# Substitutions at the interface of an antibody Fv with ribosomal protein bS20

The starting design was an antibody Fv that lay across the helices of small ribosomal subunit protein bS20 from Calditrichota. All structures and binding effects were computed rather than measured, and may be mistaken.

Target sequence: MAHHQSALKRIRTSEKKRQVNRQNKSKLHTLTKAVRIAESKEDGQNALNRIIPFLDKLASNNVIHKNKASNQKSRLTKHVNQLS

Starting design: VH: QVQLQESGPGLVAPSQSLSITCTVSGFSLTIYDVNWVRQPPGKGLEWLGMIRSSGSTNYNSALKSRLSISKDNSKSQVFLKMNSLHTDDTARYYCARLVIGIMEYWGQGTTLTVSS VL: DIVLTQSPASLSASVGETVTITCRASGNIDDELAWYQQKQGKSPQLLVYYADLLGDGVPSRFSGSGSGTQYSLKINSLQPEDFGSYYCQHNDRTRSTFGGGTKLEIK

The predicted pose of the binder on its target:
């Protein structure tokens, strides 16, 4: 039935969107943790170099609001700047 | 392994002063901030103050006149002092490590009872 | 100073139900909100940070959401070990503030 196939397509599309969202949150957690656990400026800067482009990508794709990306970059950068 | 452990006097009379020590291990006080939080019996969490890696401090505005937070980086110790104790200061006192706005590691807390 | 108003103050639910706890900030906090679980007699444990990121080891049945001044913690398929108290927290680099807490009782 045409409306049955349309319902199946909506289910598959929703499942894919949820999977991508979980992957983005998992990667964001991993990259954020790398900044949080860094205890030298060198390690902290390396972690920033990975997470900042990812936050920018998520914002440009409207996955997160640009203000959230900007605020998180600011907090993470300030943490790294206090490392030696 | 990151650990924080509080130690204090347990029982103190009203009008006396409190001194609680937070001993930390697995991280340096020259890098990480430490916060103090208390919880009266059956009640919620109340933030008391913090000391930054730099040594600068901030306090709960309602308690600021009675609080002092200091540290000894070489001994890995943070100190909470509170003057002019009231029975309302009876609570479990925690120290916690703050990183990027969150307290992921907490001590198990020490109970202070203020009673005559 | 930001004030966090948490609701409900207590709630009861059965194992397998879904519950939602809310935290409202007195001003915009730009997703700088964390959720903690506290079981009786234990220290608080981080559940969620930056409004919607799960902490290490936190089961996926927990999720955070919200923006601006309104935030929520959702617990899907409630388990017996989820009994306890829940607190939201905000930090603005000079101070931390906790919500008043929510006591979750399992029927």
């Amino acid at each position: 039935m045409a409306h049955h196939q349309s319902a199946l397509k909506r289910i598959r599309t929703s499942e894919k969107k949820r999977q991508v969202n979980r992957q983005n949150k998992s990667k964001l957690h991993t990259l954020t943790k790398a900044v949080r656990i860094a205890e030298s400026k060198e390690d902290g800067q390396n972690a920033l170099n990975r997470i900042i482009p990812f936050l920018d990508k998520l914002a440009s794709n409207n996955v997160i609001h640009k203000n959230k990306a900007s605020n998180q970059k600011s907090r993470l950068t300030k943490h790294v700047n206090q490392l030696s | 392994q990151v650990q924080l452990q509080e130690s204090g006097p347990g029982l103190v009379a009203p009008s006396q002063s409190l001194s609680i020590t937070c001993t930390v291990s697995g991280f340096s006080l020259t890098i990480y901030d430490v916060n103090w939080v208390r919880q009266p019996p059956g009640k919620g969490l109340e933030w008391l103050g913090m000391i930054r890696s730099s040594g600068s401090t901030n306090y709960n505005s309602a308690l600021k006149s009675r609080l002092s937070i200091s540290k000894d980086n070489s001994k890995s110790q943070v100190f909470l002092k509170m003057n002019s104790l009231h029975t309302d200061d009876t609570a479990r006192y925690y120290c916690a490590r703050l990183v990027i706005g969150i307290m992921e590691y907490w001590g198990q807390g020490t109970t202070l009872t203020v009673s005559s | 100073d930001i004030v966090l108003t948490q609701s409900p103050a207590s709630l009861s639910a059965s194992v397998g139900e879904t519950v939602t706890i809310t935290c409202r900030a007195s001003g915009n906090i730009d997703d700088e909100l964390a959720w903690y679980q506290q079981k009786q007699g234990k220290s608080p444990q981080l559940l969620v940070y930056y409004a919607d990121l799960l902490g290490d080891g936190v089961p996926s049945r927990f999720s955070g959401s919200g923006s601006g001044t309104q935030y929520s913690l959702k617990i899907n398929s409630l388990q017996p070990e989820d009994f306890g108290s829940y607190y939201c927290q905000h930090n603005d680099r000079t101070r931390s503030t906790f919500g008043g807490g929510t006591k979750l009782e399992i029927k």

Residues were numbered sequentially along each chain, not by an antibody convention. The target presented a largely basic surface. Heavy-chain Glu104 formed a salt bridge with target Arg36, while light-chain carboxylates paired with target Lys33, Lys68 and Arg75. The heavy chain also reached target His79, and the light chain covered target His29.

## The heavy-chain loops at target Arg36 and His79

The candidate with heavy-chain Ile100→Ser was predicted to be a far weaker hit than the starting design. In CDR-H3, isoleucine had rested against target Arg36, Arg75, Leu76 and His79, spanning two helices. With serine, no reliable binding pose emerged. Lost nonpolar contact may have mattered in this background, and the starting design remained the current lead.

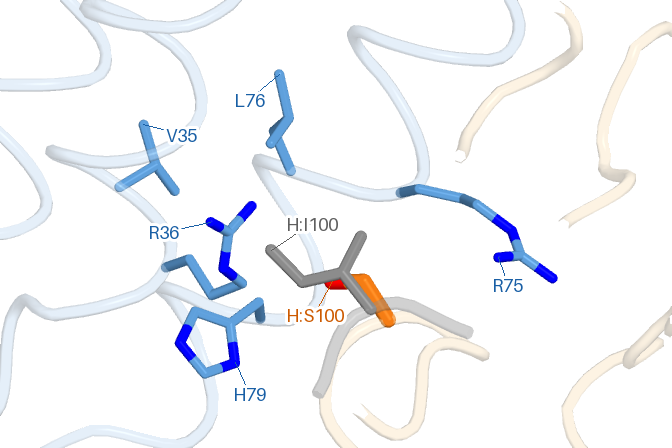
Heavy-chain Ile100→Ser is overlaid on the earlier pose, with the old side chain gray, the new one orange, and target residues including Arg36, Arg75, Leu76 and His79 blue. Each close-up shows one of several predicted models, with close polar atoms joined by dashes; the text follows the consensus of the predictions, so the two can differ.

A candidate combining heavy-chain Tyr32→Arg, Ile100→Ser and Ile102→Val was expected to associate more readily than the current lead. Tyr32 had lain against target Glu39 and His79, whereas arginine donated hydrogen bonds to the backbone of target Arg36, Ile37 and Ala38. Such a helix end exposes carbonyl oxygens that suit a positively charged donor. Heavy-chain Ser100 touched only target His79, and position 102 still just grazed target Arg36. Elsewhere, light-chain Tyr50 shifted from target Gln72 toward Thr32 and Arg75. The arginine may have offset the smaller serine, but its contribution was not isolated. All three substitutions were carried forward.

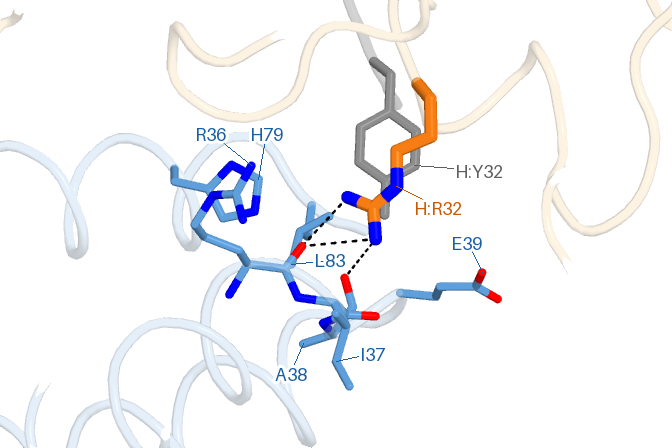
Heavy-chain Tyr32→Arg is shown with target Arg36, Ile37, Ala38, Glu39 and His79.

## The light-chain surface and its heavy-chain neighbors

The predicted effect of light-chain Asp30→Asn was to strengthen binding greatly. Both versions of this CDR-L1 residue contacted target Asn71 and made a backbone hydrogen bond to target Arg75, while neighboring light-chain Asp31 gained a hydrogen bond to target Asn71. Removing one charge from a run of acidic residues may have helped the loop settle, although the contacts hardly explained so large a gain. This candidate became the current lead.

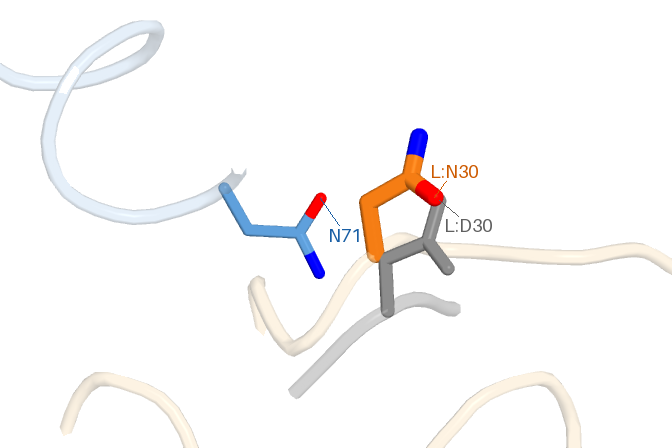
Light-chain Asp30→Asn is shown beside target Asn71.

With heavy-chain Val102→Met and light-chain Tyr49→Asp and Leu54→Arg, the Fv was computed to be a much weaker hit than the current lead. Valine had touched target Arg36, the framework tyrosine had contacted target His29 and Thr32, and the leucine backbone had hydrogen-bonded to that histidine. The candidate could not be placed with confidence, so no single cause was evident, and it was dropped.

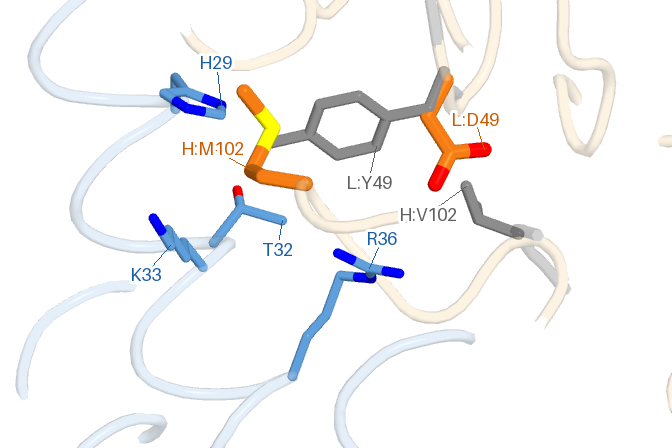
Light-chain Tyr49→Asp and heavy-chain Val102→Met are overlaid on the earlier pose near target His29, Thr32, Lys33 and Arg36.

The candidate carrying heavy-chain Ile31→Lys with light-chain Glu32→Trp and Asp52→Phe was predicted to associate far less readily. Isoleucine had contacted target Glu39, and the two acids had formed salt bridges with target Arg75 and Lys68, respectively. No dependable complex was obtained. Exchanging carboxylates for bulky aromatic rings while adding a positive charge plausibly mismatched this basic surface. The current lead stood.

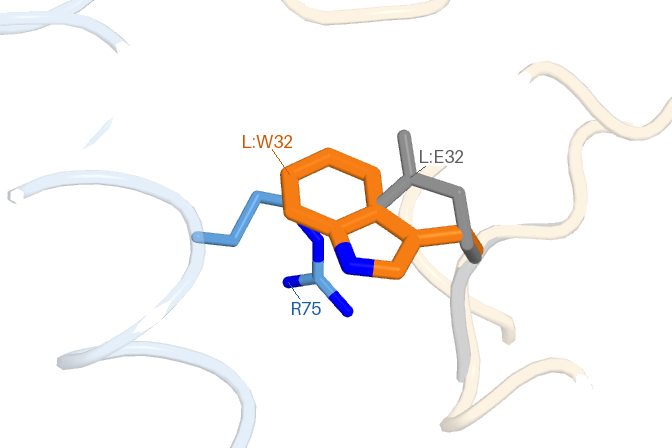
Light-chain Glu32→Trp is overlaid on the earlier pose beside target Arg75.

Together, light-chain Glu32→Asp and Leu53→Met strengthened modelled binding. The shorter aspartate preserved the salt bridge to target Arg75 but gave up its packing there. In CDR-L2, methionine retained leucine's contacts with target Leu28 and Thr32 and added His29, while light-chain Tyr49 largely withdrew from this patch. A flexible, unbranched side chain may have followed the helix surface better, though either substitution could have produced the gain. Both entered the current lead.

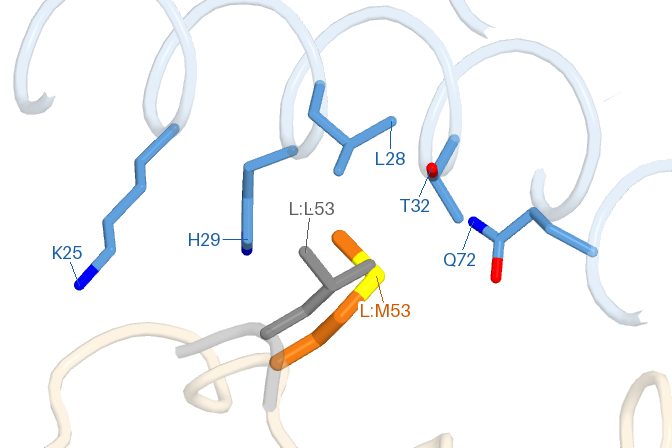
Light-chain Leu53→Met is shown with target Lys25, Leu28, His29, Thr32 and Gln72.

## The central region between target Arg36 and Arg75

Light-chain Tyr50→His gave a weaker predicted hit than the current lead. Tyrosine had fitted against target Thr32, Arg36 and Arg75 and hydrogen-bonded to Arg36. Histidine kept only the Arg75 contact and formed a new hydrogen bond to target Gln72. Heavy-chain Val99 and Val102 also lost interactions with target Arg36, suggesting that tyrosine had helped position that arginine for both chains. Tyrosine was retained.

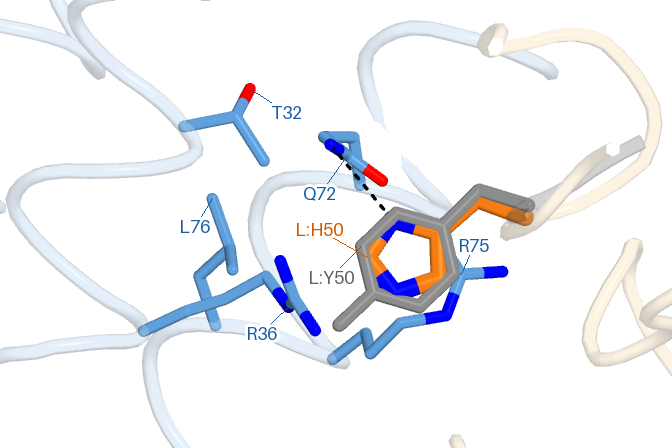
Light-chain Tyr50→His is shown among target Thr32, Arg36, Gln72 and Arg75.

An Fv bearing heavy-chain Ser100→Phe and Glu104→Arg was expected to associate much less readily. Serine had touched target His79, and glutamate had paired with target Arg36. The new pose was uncertain, but the charge reversal probably replaced attraction with repulsion, and phenylalanine may have crowded the helices. Neither substitution was kept.

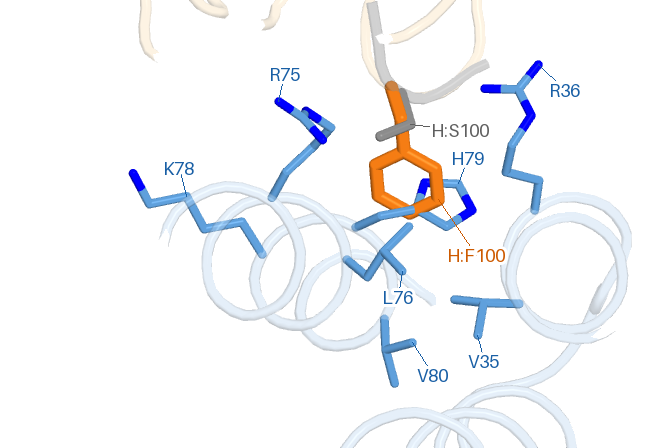
Heavy-chain Ser100→Phe is overlaid on the earlier pose among target Arg36, Arg75, Leu76 and His79.

Heavy-chain Val99→Leu left predicted binding about as it was. Leucine preserved the packing and backbone hydrogen bond at target Arg36 and also reached target His79. However, heavy-chain Arg32 and Val102 each lost an interaction with target Arg36. These changes appeared to cancel, and the current lead kept valine.

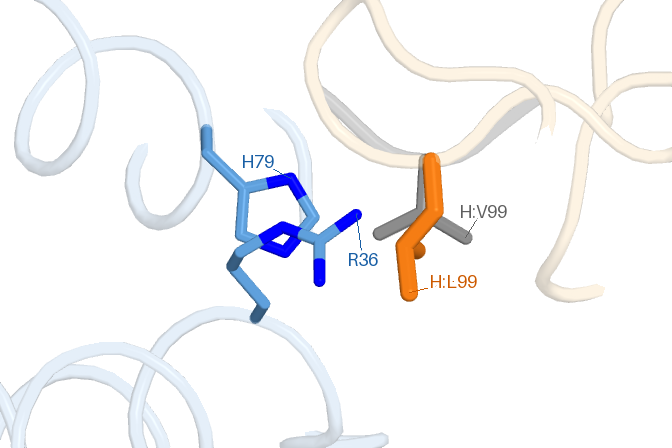
Heavy-chain Val99→Leu is shown with target Arg36 and His79.

The candidate with light-chain Tyr50→Phe and Arg93→Val was modelled as a far weaker hit. Phenylalanine lacked the hydroxyl that had presumably supplied the hydrogen bond to target Arg36. Valine was much shorter than the CDR-L3 arginine, which had lain along target Lys78 and hydrogen-bonded to target Gln82. Either loss could have mattered, but there was no trustworthy pose to examine. The pair was set aside.

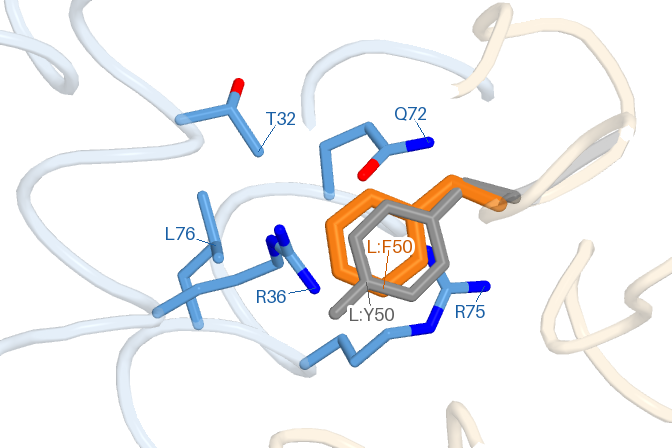
Light-chain Tyr50→Phe is shown among target Thr32, Arg36, Gln72 and Arg75.

Combining heavy-chain Val102→Trp with light-chain Tyr49→Leu yielded a candidate computed to associate far less readily. Valine had sat against target Arg36, while the tyrosine by then only brushed target His29, Thr32 and Arg36. The binding arrangement was unresolved. Tryptophan may have been too large, or the framework tyrosine may have supported the surrounding loops. The current lead was unchanged.

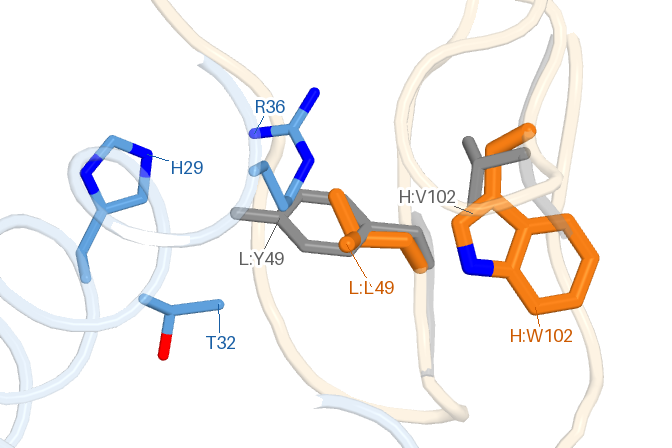
Light-chain Tyr49→Leu and heavy-chain Val102→Trp are shown near target His29, Thr32 and Arg36.

## CDR-L1, CDR-L2 and adjoining residues

Light-chain Asn30→Leu had little effect on computed binding. Leucine maintained the contact with target Asn71 and the backbone hydrogen bond to target Arg75, losing only the backbone bond to Asn71. Since an amide and a hydrocarbon served comparably, the earlier gain at this position probably reflected removal of aspartate's charge. Asparagine stayed in the current lead.

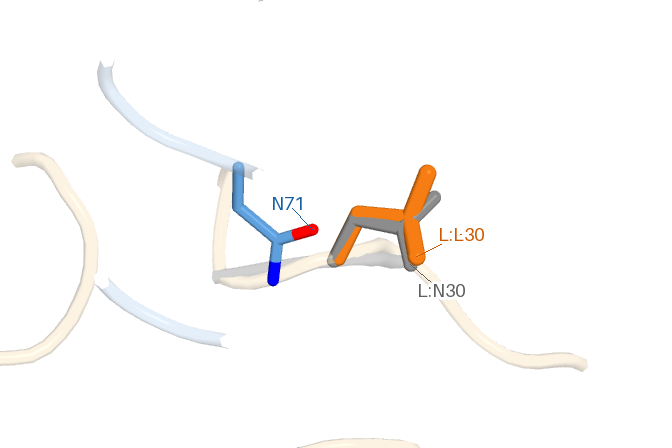
Light-chain Asn30→Leu is shown beside target Asn71.

Light-chain Tyr50→Arg produced a much weaker predicted hit and was not adopted. The ring that had contacted target Thr32, Arg36 and Arg75 gave way to a flexible cation, and no well-defined pose resulted. Repulsion from the two target arginines was a likely contributor. Along with the histidine and phenylalanine candidates, this suggested a preference for a neutral ring bearing a hydroxyl.

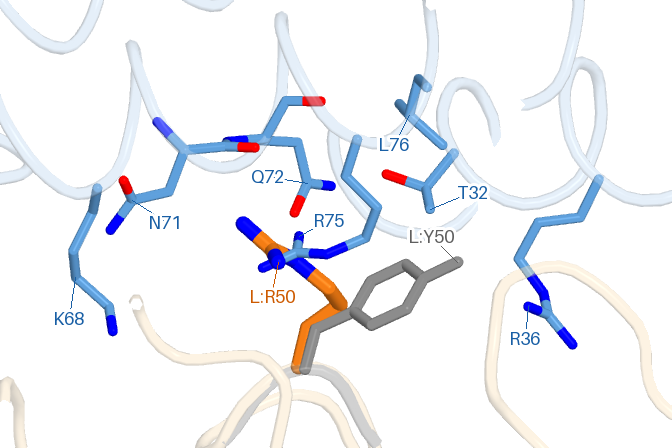
Light-chain Tyr50→Arg is overlaid on the earlier pose among target Thr32, Arg36, Gln72 and Arg75.

With heavy-chain Glu104→Tyr and light-chain Tyr49→Ala and Met53→Thr, the Fv was predicted to associate far less readily than the current lead. These substitutions removed the carboxylate paired with target Arg36, truncated the framework ring, and shortened the side chain covering target Leu28, His29 and Thr32. The candidate lacked a reliable placement, and the three effects could not be separated. None was carried forward.

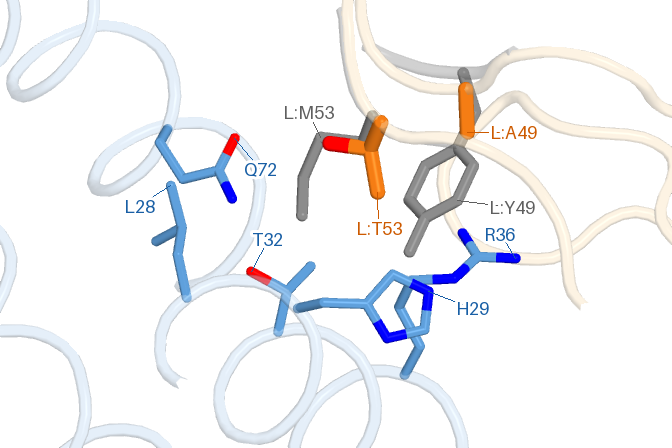
Light-chain Met53→Thr and Tyr49→Ala are overlaid on the earlier pose near target Leu28, His29, Thr32 and Arg36.

## Contacts at target Glu39, His79 and Lys33

The modelled effect of heavy-chain Ile31→Arg was to weaken binding. Arginine kept isoleucine's contact with target Glu39 and added a hydrogen bond to its backbone, but formed no salt bridge. Meanwhile, heavy-chain Val102 lost its packing against target Arg36, as did light-chain Arg93 against target Lys78. The peripheral bond may have come at the expense of fit elsewhere, and isoleucine was retained.

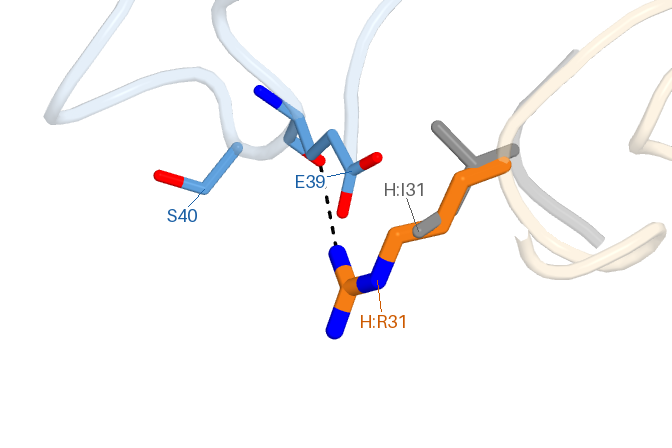
Heavy-chain Ile31→Arg is shown with target Glu39 and Ser40.

The candidate with heavy-chain Ser100→Leu and light-chain Asp56→Glu was predicted to be a weaker hit and was not kept. Where serine had touched only target His79, leucine also reached target Arg36, Arg75 and Leu76, as the original isoleucine had. Glutamate preserved the salt bridge to target Lys33. However, heavy-chain Val102 and light-chain Tyr50 lost packing against target Arg36, and light-chain Asn30 lost its bond to target Asn71. Added bulk may have displaced neighboring contacts in this background.

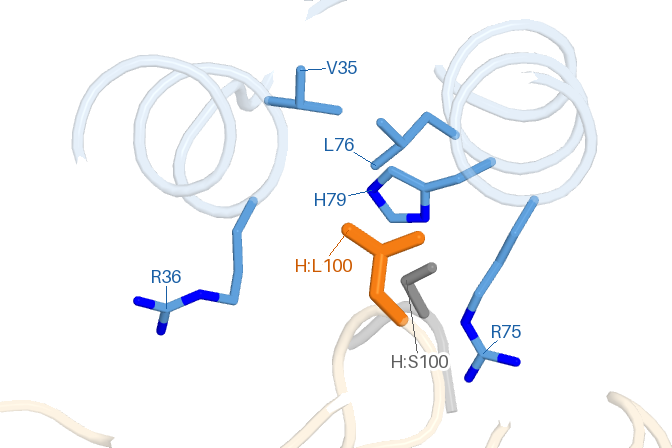
Heavy-chain Ser100→Leu is shown among target Val35, Arg36, Arg75, Leu76 and His79.

## The whole interface

The best design carried heavy-chain Tyr32→Arg, Ile100→Ser and Ile102→Val with light-chain Asp30→Asn, Glu32→Asp and Leu53→Met. It was predicted to bind far better than the starting design, and its interface was modelled with confidence.

Final design: VH: QVQLQESGPGLVAPSQSLSITCTVSGFSLTIRDVNWVRQPPGKGLEWLGMIRSSGSTNYNSALKSRLSISKDNSKSQVFLKMNSLHTDDTARYYCARLVSGVMEYWGQGTTLTVSS VL: DIVLTQSPASLSASVGETVTITCRASGNINDDLAWYQQKQGKSPQLLVYYADMLGDGVPSRFSGSGSGTQYSLKINSLQPEDFGSYYCQHNDRTRSTFGGGTKLEIK

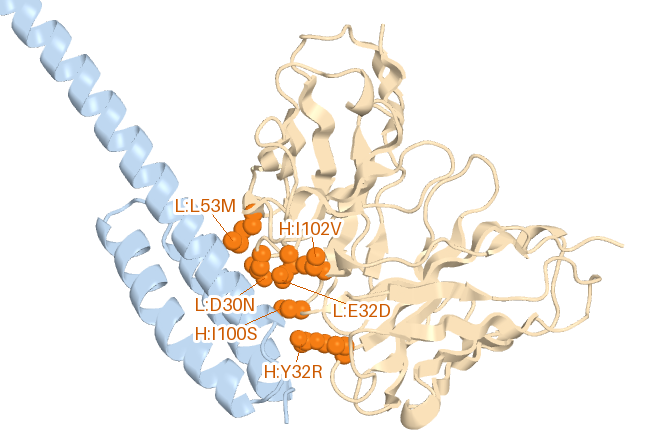
The whole final complex is shown with the target pale blue, the binder pale orange, and side chains that differ from the start as orange spheres.

The predictions favored carboxylates matched to specific basic residues: heavy-chain Glu104 with target Arg36, light-chain Asp32 with target Arg75, light-chain Asp31 and Asp52 with target Lys68, and light-chain Asp56 with target Lys33. Negative charge was not useful everywhere, since light-chain position 30 did much better with a neutral side chain. Target Arg36 appeared to be the hub, surrounded by light-chain Tyr50 and compact aliphatic residues at heavy-chain positions 99 and 102. Also favored, though only in combinations, were heavy-chain Arg32 at the helix end, a small heavy-chain Ser100 accompanying it, and flexible, nonpolar light-chain Met53 over target Leu28, His29 and Thr32.

The predictions argued against replacing light-chain Tyr50, placing a cation at heavy-chain position 31, or shrinking heavy-chain Ile100 on its own. They also disfavored combinations that removed salt-bridging acids, or that enlarged heavy-chain Val102 while replacing light-chain Tyr49. Extra local contacts brought no predicted benefit when the arrangement around target Arg36 loosened.